# An antibody Fv against an Adlercreutzia muris response regulator

Target, a response regulator transcription factor or one domain of it: MTDAVEKPDPYVIFCAEYDLSPRESEVFRLWVTGHGLKYIQNALFVSESMVKSHLRSIYRKCDTHNRDKIIALFERETGDQG

Starting Fv, with heavy (HC) and light (LC) variable domains: VH: QVQLVQSGAEVKKPGASVKVSCKASGYTFTDYAISWVRQAPGQGLEWMGVIYPGDFTDYAQKLQGRVTMTTDTSTSTAYMELRSLRSDDTAVYYCARDKGGRSVVWGQGTTVTVSS VL: DIQMTQSPSSLSASVGDRVTITCRASEDISDYLSWYQQKPGKAPKLLIYAASKLATGVPSRFSGSGSGTDFTLTISSLQPEDFATYYCQQDRLGVTFGQGTKLEIK

Co-folded model of the target and the binder:
């Protein structure tokens, strides 16, 4: 009986698929889990301007235009794969 | 069929404020950002900022503190308010729909003149 | 704040000419570079995005190239309707336009 149940980190797979940079991937993870701009600034030690630029780049790469849409995309690509 | 229609020309005195509207039609308003760009007479394009409805707003550093961008989703309208006007704020003001950093659909422009 | 410098500031050319306009960023912007065309009294029109991708409905005589800091817009055979001012725009960090290149007919 073989129980090979290792699934790669869905964030890693999603970020690689959409060609997010390492910094964009850090911002993405915090953004889609509900954190605001100030939290991300403090957690990643970056300016507000840098966070916003990363978010705009994430939206561009994923062809989405708000947080609700990108969360839905992430869930569709990784969470609903039953 | 995607269309942005801006409010009419404004004449203002220094120190006043102006609020330009940009009514969107032909698409789901909350799905895309609205950018604001201005152009002084005989000059180049200057980015003012972008608003993602219900999300966040990013302003040009030069204008931080004097500009406010808002949206009204019930009327599919974006607004740009510029306060403490100076003569060098005289310009044509454009809104544009931002799709992944691409501004394909533009409003017709709103002339704002700041003079004594 | 990333500075965008276009060259030349203006040029005159004849219908049929190959025209090249350059844009230089003060720091690496990868391919986060767009080109816009603007005719007098009109809103800008997107020509090129992501440095080299042609926007929908834009004639194939327009092409873009470059990555990093040095970018080029090329019009392979100039047409009468191409007289306009051309702007590059970076959006890697904030948004900055170049100062513009005015293209006039000889």
């Amino acid at each position: 009986m073989t129980d090979a149940v290792e699934k790669p980190d869905p964030y890693v797979i999603f970020c690689a698929e959409y060609d997010l940079s390492p910094r964009e991937s850090e911002v993405f993870r915090l953004w889609v889990t509900g954190h605001g701009l100030k939290y991300i600034q403090n957690a990643l030690f970056v300016s507000e301007s840098m966070v916003k630029s990363h978010l705009r780049s994430i939206y561009r790469k994923c062809d989405t235009h708000n947080r609700d849409k990108i969360i839905a995309l992430f869930e569709r690509e990784t969470g609903d794969q039953g | 069929q995607v269309q942005l229609v801006q409010s009419g020309a404004e004449v203002k005195k220094p120190g006043a404020s102006v609020k330009v509207s940009c009514k969107a039609s032909g698409y789901t308003f909350t799905d895309y950002a609205i950018s604001w760009v201005r152009q002084a007479p005989g000059q180049g394009l200057e980015w003012m900022g972008v608003i993602y409805p219900g999300d966040f707003t990013d302003y040009a550093q030069k204008l931080q503190g004097r500009v406010t961008m808002t949206t009204d989703t019930s009327t599919s309208t974006a607004y740009m308010e510029l306060r403490s006007l100076r003569s060098d704020d005289t310009a044509v003001y454009y809104c544009a729909r931002d799709k992944g950093g691409r501004s394909v659909v533009w409003g017709q422009g709103t002339t704002v003149t700041v003079s004594s | 704040d990333i500075q965008m410098t276009q060259s030349p500031s203006s040029l005159s050319a004849s219908v049929g000419d190959r025209v090249t306009i350059t844009c230089r960023a003060s720091e690496d912007i990868s391919d986060y570079l767009s080109w816009y065309q603007q005719k007098p009294g009109k809103a800008p029109k997107l020509l090129i995005y992501a440095a080299s991708k042609l926007a929908t409905g834009v004639p194939s005589r327009f092409s873009g190239s470059g990555s990093g800091t040095d970018f080029t817009l090329t019009i392979s055979s100039l047409q009468p309707e191409d007289f306009a001012t051309y702007y590059c725009q970076q959006d890697r960090l904030g948004v900055t336009f170049g100062q513009g290149t005015k293209l006039e007919i000889k």

The site is mostly helical, comprising Trp31, Leu37, a stretch from Lys52 to Lys61, Arg67 and Lys69, with Asp63, His65 and Asn66 in loops. Binder residues are labelled HC or LC, unlabelled residues belong to the target, and numbering runs sequentially along each chain. All structures and effects described here come from a prediction model, with no measurement of binding. Each step is made on, and compared with, the best design so far, called the reference.

## The CDR3 loops and their partners

Step 1 combines HC K99P and LC D91N. HC Lys99 packs against His65, and LC Asp91 forms a salt bridge with Arg60. The pair is predicted to diminish binding and is set aside. HC Pro99 only grazes Arg60 and Asp63, and LC Asn91 hardly reaches Arg60. New LC hydrogen bonds to Glu24 and Ser53 apparently do not make up for the lost packing and charge pairing.

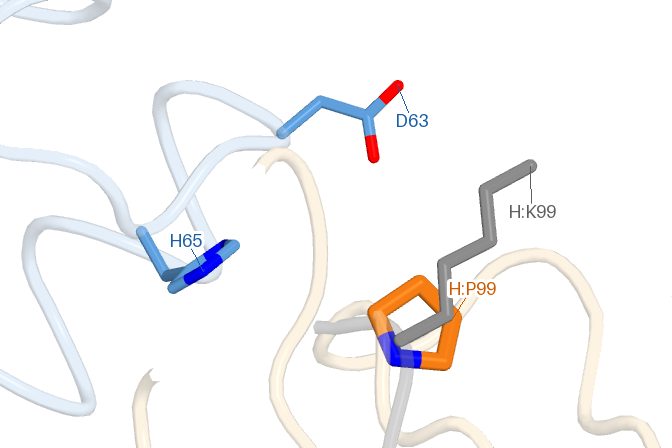
HC K99P beside Asp63 and His65, with the old side chain gray, the new one orange and target residues blue, as in all close-ups. Here and below, any dashes link polar atoms that lie close in one sampled model; only those that persist from model to model count as bonds in the text.

Step 2 joins LC D91N to HC D31E in CDR1, altering the aspartates that bridge to Arg60 and Lys69, respectively. Predicted binding is greatly diminished, and the model cannot place the Fv reliably. LC D91N is common to both steps so far, which casts suspicion on it, but it is not tested alone.

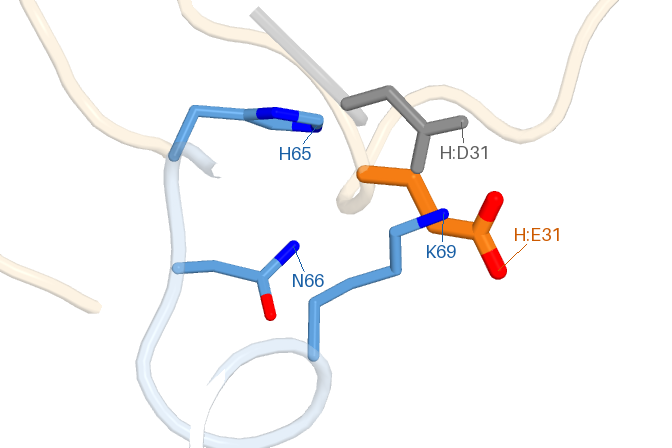
HC D31E with His65, Asn66 and Lys69.

Step 3 introduces HC F56Y and LC L93G. HC Phe56, in CDR2, lies against Trp31, Lys52, Leu55, Arg56 and Tyr59, while LC Leu93 rests on Met50. Together the replacements are predicted to diminish binding sharply, leaving no dependable pose. A hydroxyl may fit poorly among these side chains, and glycine removes packing and may loosen its loop; either could be responsible.

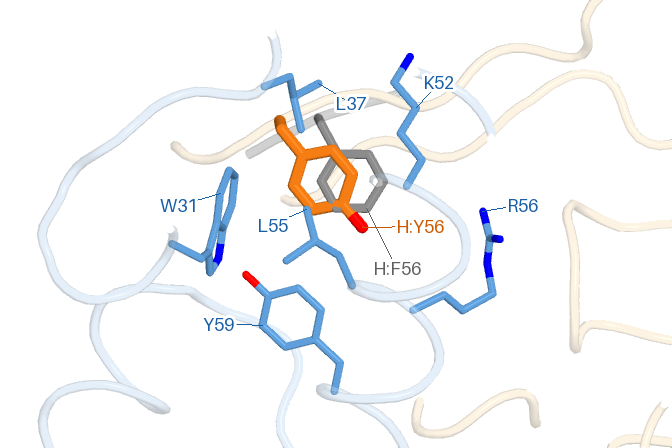
HC F56Y among Trp31, Leu37, Lys52, Leu55, Arg56 and Tyr59.

## HC CDR1 and CDR2, from Trp31 to Lys69

Step 4 makes the single replacement HC D55E. The aspartate packs against Tyr59 and Asn66 and hydrogen bonds to Tyr59 and the Arg67 backbone. The change is predicted to boost binding, and this design becomes the reference. HC Glu55 keeps the hydrogen bonds and the Asn66 contact, and now packs on Trp31 in place of Tyr59. Its extra methylene probably lets it reach the indole while its carboxylate stays anchored.

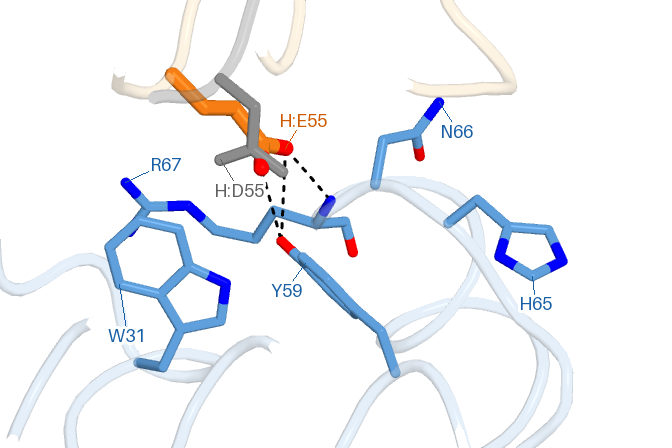
HC D55E with Trp31, Tyr59, His65, Asn66 and Arg67.

Step 5 applies HC D31L and HC D58L. In the reference, HC Asp31 packs and pairs with Lys69, while HC Asp58 lies along Lys52 and bridges to Arg56. The leucines are predicted to diminish binding and are not kept. Each still touches its lysine, but the salt bridges disappear. Losing acidic partners on this basic surface is a plausible cost, even though LC Asp91 picks up Arg56.

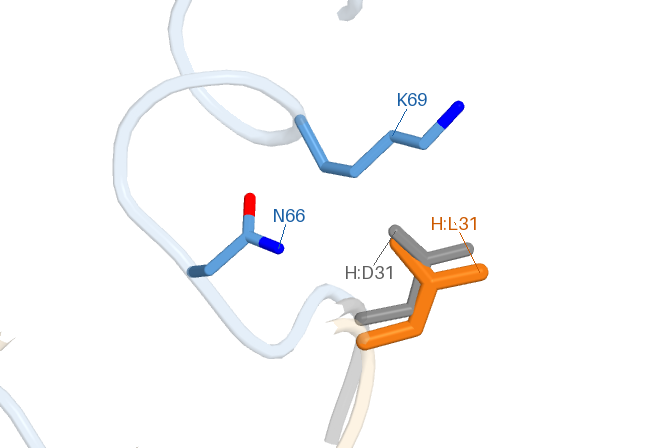
HC D31L near Asn66 and Lys69.

Step 6, HC Y52E, replaces a ring that lies against Arg56 and Tyr59. Predicted binding is essentially unchanged, so the reference stands. HC Glu52 packs and forms a salt bridge with Arg56, but leaves Tyr59, and the pose shifts. HC Asp31 trades its Lys69 bridge for contact with His65, while HC Thr30 loses Asn66 and HC Tyr32 loses His65. Gains and losses seem to cancel.

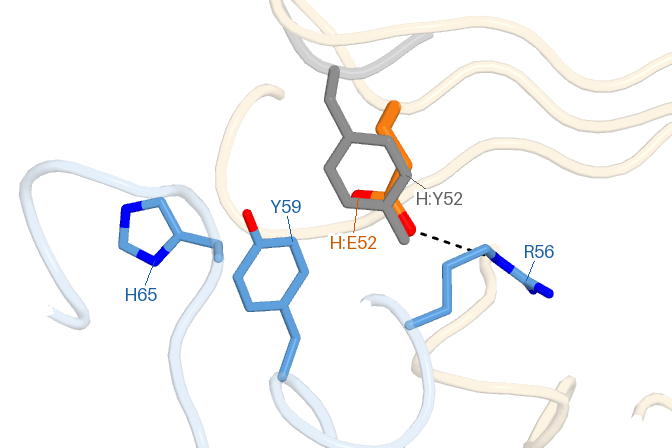
HC Y52E with Arg56, Tyr59 and His65.

Step 7 changes neighbouring CDR1 residues through HC D31E and HC Y32E. HC Asp31 packs and pairs with Lys69, and HC Tyr32 rests on His65. This combination is predicted to boost binding and is carried forward. HC Glu31 preserves the Lys69 interactions, whereas HC Glu32 only brushes His65. The contacts do not explain the gain, although added negative charge may suit the basic site.

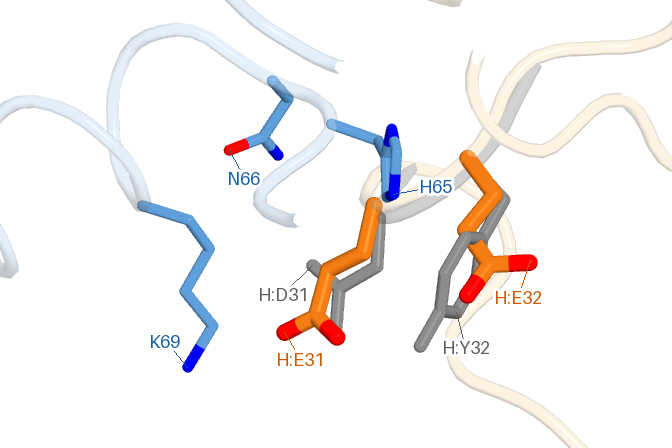
HC D31E and HC Y32E beside His65, Asn66 and Lys69.

Step 8 is HC E55V, at the glutamate that packs on Trp31 and Asn66 and hydrogen bonds to Tyr59 and the Arg67 backbone. The model predicts greatly diminished binding and finds no convincing pose. Valine is short, branched and unable to accept side-chain hydrogen bonds, so the result suggests that this position serves as a polar anchor.

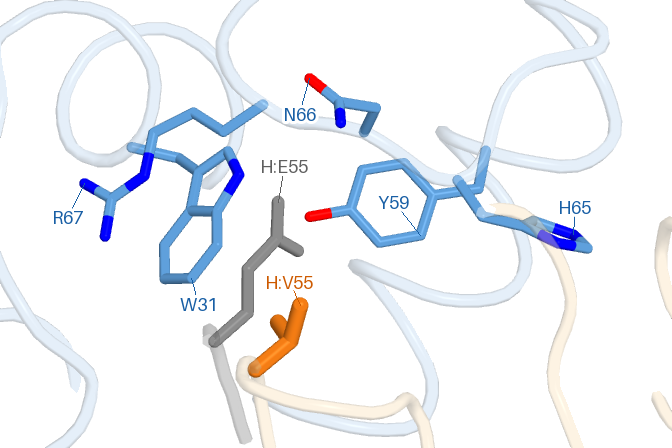
HC E55V with Trp31, Tyr59, His65, Asn66 and Arg67.

Step 9 repeats HC Y52E on the current reference, where the tyrosine still contacts Arg56 and Tyr59. Here it is predicted to diminish binding severely. HC Glu52 bridges to Arg56 and touches Tyr59, while HC Glu31 gains contact with His65 and HC Lys99 loses it. These changes hardly account for so large a drop. The contrast with step 6 suggests that tolerance depends on CDR1, which is now more acidic and lacks HC Tyr32.

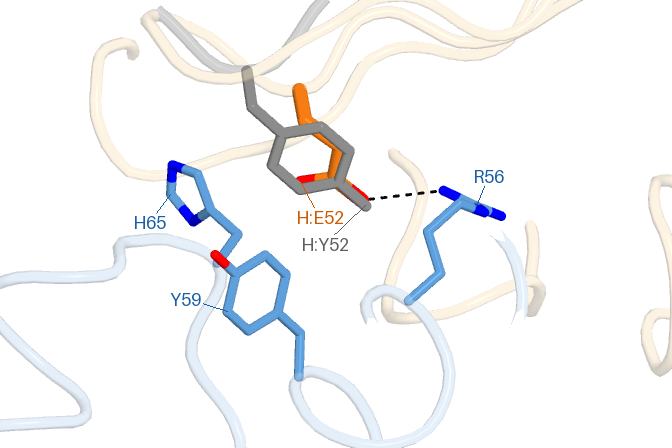
HC Y52E on the updated reference, with Arg56, Tyr59 and His65.

Step 10 pairs HC E31D with LC L93I. The glutamate packs and forms a salt bridge with Lys69, while the leucine only skims Ser49, Met50 and Ser53. Binding is predicted to stay about level, and neither replacement is adopted. HC Asp31 hydrogen bonds to Asn66 instead, LC Ile93 has no stable contact, and LC Tyr32 loses its hydrogen bond to Ser57. None of the lost contacts appears essential in this design.

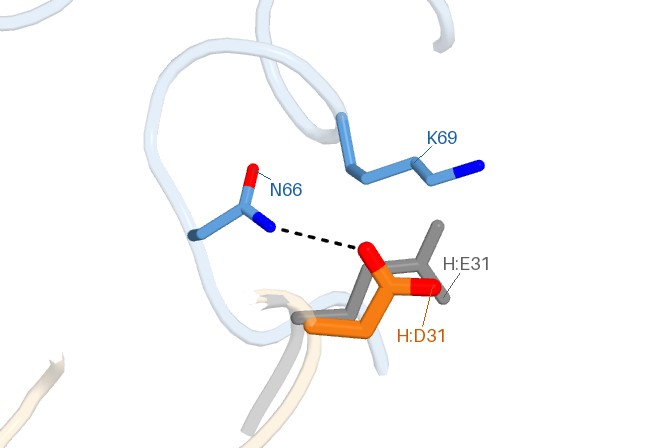
HC E31D near Asn66 and Lys69.

Step 11 tests HC E31T alone, again at the partner of Lys69. There is no appreciable change in predicted binding, and the glutamate stays. HC Thr31 packs against Lys69 without a salt bridge. That charge pair therefore seems to contribute little here, making it an unlikely source of the gain in step 7.

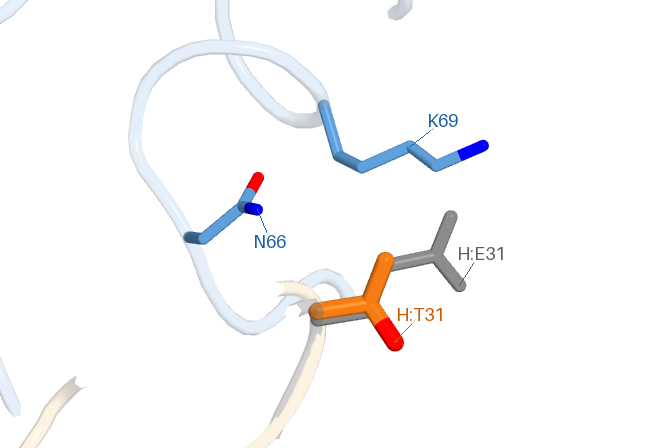
HC E31T near Asn66 and Lys69.

Step 12 combines HC E55F and HC F56V. HC Glu55 contacts Trp31, Tyr59, Asn66 and the Arg67 backbone, and HC Phe56 now sits against Trp31, Leu37, Lys52 and Leu55. A large loss of binding is predicted, with no trustworthy placement of the Fv. The pair removes both a carboxylate anchor and the neighbouring ring, and a phenylalanine one position earlier apparently cannot stand in for them.

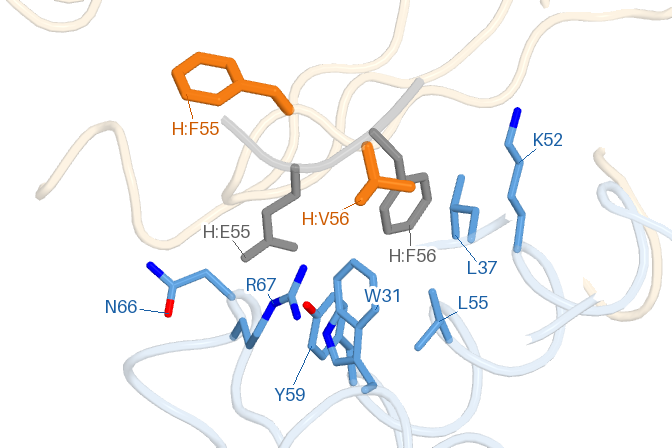
HC E55F and HC F56V laid onto the reference pose, with Trp31, Leu37, Lys52, Leu55, Tyr59, Asn66 and Arg67.

Step 13 makes only HC F56L, at the ring contacting Trp31, Leu37, Lys52 and Leu55. Leucine is predicted to diminish binding drastically, and the pose again becomes uncertain. Because this replacement stands alone, it indicates that hydrophobicity is not enough. The size and flat face of phenylalanine are probably what fit this patch.

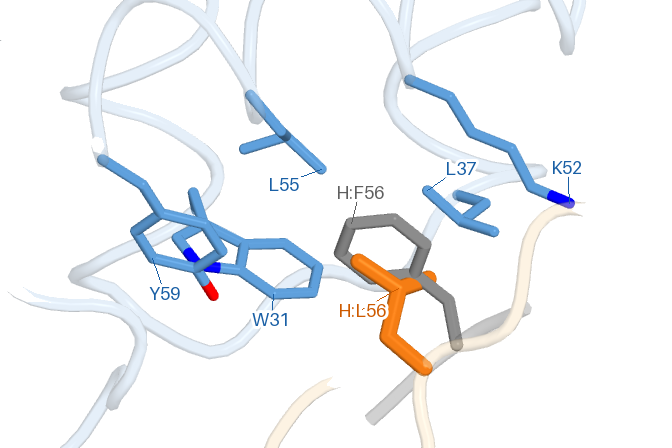
HC F56L among Trp31, Leu37, Lys52, Leu55 and Tyr59.

## The Arg56 and Arg60 face and the flanking HC contacts

Step 14 introduces LC D91Y and LC R92T in CDR3. LC Asp91 bridges to Arg60, and LC Arg92 makes only glancing contact with Ser53. The pair is predicted to boost binding and enters the reference. LC Tyr91 packs on Arg60, to which LC Thr92 forms a backbone hydrogen bond.

The surroundings also adjust. HC Trp47 and HC Asp58 gain packing on Arg56, and HC Phe56 exchanges Leu37 for Tyr59, while LC Asp31 loses a bridge to Arg60 and LC Tyr32 its bond to Ser57. An aromatic face suits arginine's flat guanidinium group, and removing LC Arg92 may ease repulsion from the basic helix, so both replacements could contribute.

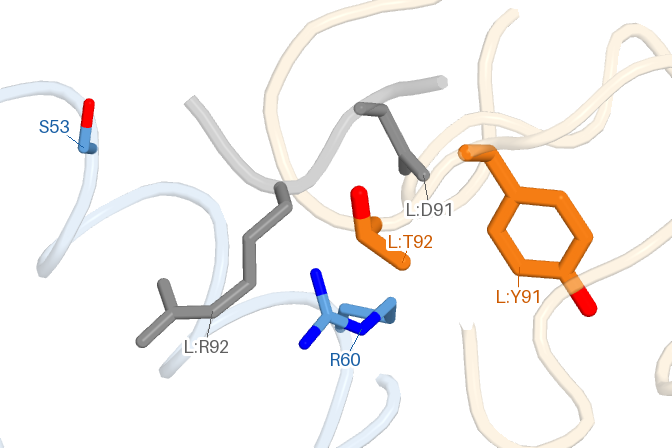
LC D91Y and LC R92T with Ser53 and Arg60.

Step 15 applies HC E31K and HC F56R. HC Glu31 now simply packs on Lys69, and HC Phe56 lies against Lys52, Leu55, Arg56 and Tyr59. Predicted binding is heavily diminished, and no reliable complex emerges. Both new side chains would bring positive charge toward basic target residues, though step 13 suggests that losing the ring could suffice.

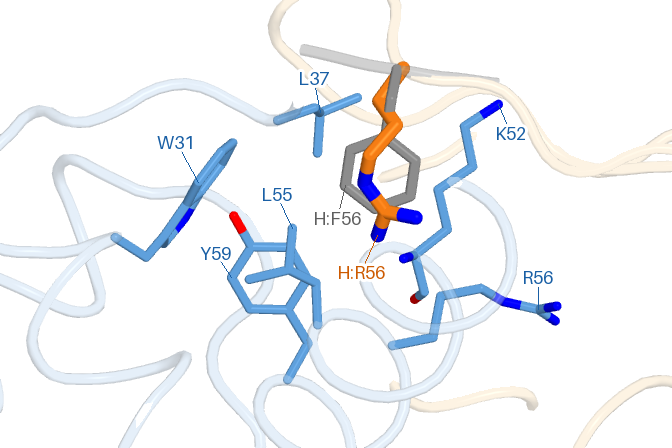
HC F56R laid onto the reference pose, with Trp31, Leu37, Lys52, Leu55, Arg56 and Tyr59.

Step 16 restores the original aspartates through HC E31D and LC Y91D, replacing residues that pack on Lys69 and Arg60, respectively. The reversion is predicted to diminish binding greatly. HC Asp31 bridges to Lys69 and LC Asp91 to Arg56 and Arg60, but HC Trp47 leaves Arg56, LC Leu93 leaves Ser53, and LC Thr92 loses its backbone bond. Since HC E31D was part of a neutral pair in step 10, the missing tyrosine is the likelier cause.

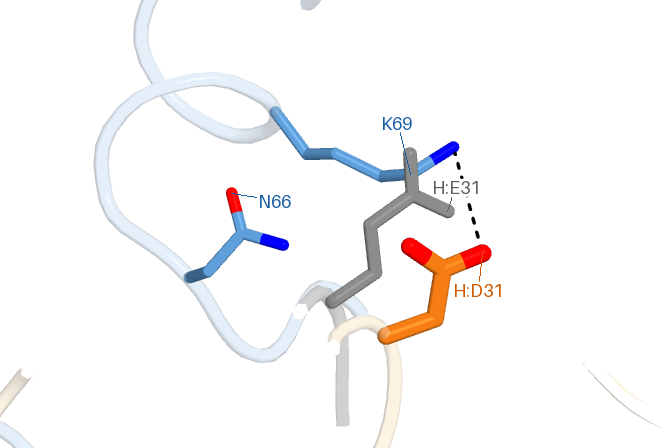
HC E31D beside Asn66 and Lys69.

Step 17 makes HC E31W and HC E32K, where one glutamate rests on Lys69 and the other scarcely meets His65. The model predicts a steep decline in binding and settles on no clear pose. Tryptophan may crowd the site, and the loop turns from acidic to basic near Lys69; the two effects cannot be separated.

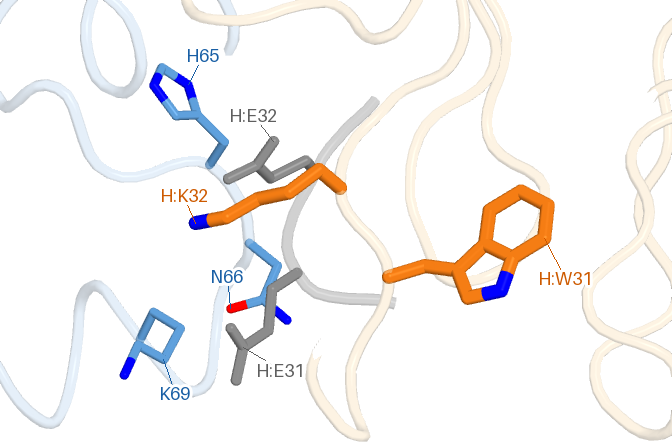
HC E31W and HC E32K laid onto the reference pose, with His65, Asn66 and Lys69.

Step 18 is LC Y91E alone, replacing the ring that packs on Arg60. It is predicted to diminish binding, so the tyrosine is retained. LC Glu91 forms salt bridges with Arg56 and Arg60 and a backbone hydrogen bond to Arg60. However, LC Thr92 loses its backbone bond to Arg60, and LC Leu93 loses both its Ser53 packing and its backbone bond to Arg56. The tyrosine probably helps seat the whole loop, which added charge pairs do not achieve.

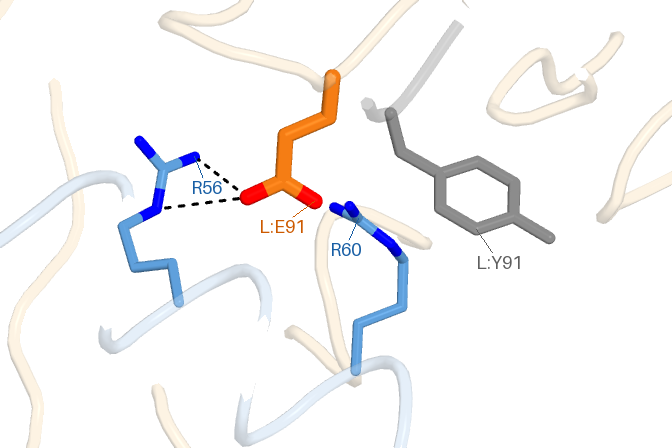
LC Y91E with Arg56 and Arg60.

## The complete interface

The best design is that of step 14, carrying HC D31E, HC Y32E, HC D55E, LC D91Y and LC R92T. Together these are predicted to boost binding greatly over the starting Fv, and the interface is modelled with confidence.

Final Fv: VH: QVQLVQSGAEVKKPGASVKVSCKASGYTFTEEAISWVRQAPGQGLEWMGVIYPGEFTDYAQKLQGRVTMTTDTSTSTAYMELRSLRSDDTAVYYCARDKGGRSVVWGQGTTVTVSS VL: DIQMTQSPSSLSASVGDRVTITCRASEDISDYLSWYQQKPGKAPKLLIYAASKLATGVPSRFSGSGSGTDFTLTISSLQPEDFATYYCQQYTLGVTFGQGTKLEIK

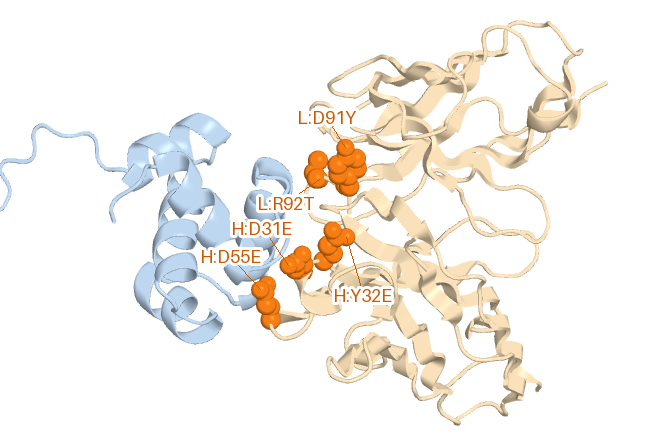
The whole final complex, with the target pale blue, the binder pale orange and side chains that differ from the start as orange spheres.

The predictions favor an interface centred on HC CDR2. HC position 55 does best with glutamate, which reaches Trp31 while hydrogen bonding to Tyr59 and the Arg67 backbone. HC position 56 calls for phenylalanine against Lys52, Leu55, Arg56 and Tyr59, since every variant lacking it fares far worse. HC Tyr52 and HC Asp58 are best kept beside Arg56, although the aspartate is only replaced as part of a pair.

At Arg60, the predictions favor aromatic packing from LC Tyr91 over an acidic side chain, with LC Thr92 and LC Leu93 supplying backbone hydrogen bonds. HC CDR1 is more permissive, accepting glutamate or threonine at position 31 alongside HC Glu32. The changes to avoid are nonpolar residues at HC position 55, loss of the ring at HC position 56 and, less certainly, added bulk or positive charge in HC CDR1. Although this site is basic, extra salt bridges do not reliably boost predicted binding when they come at the expense of aromatic packing.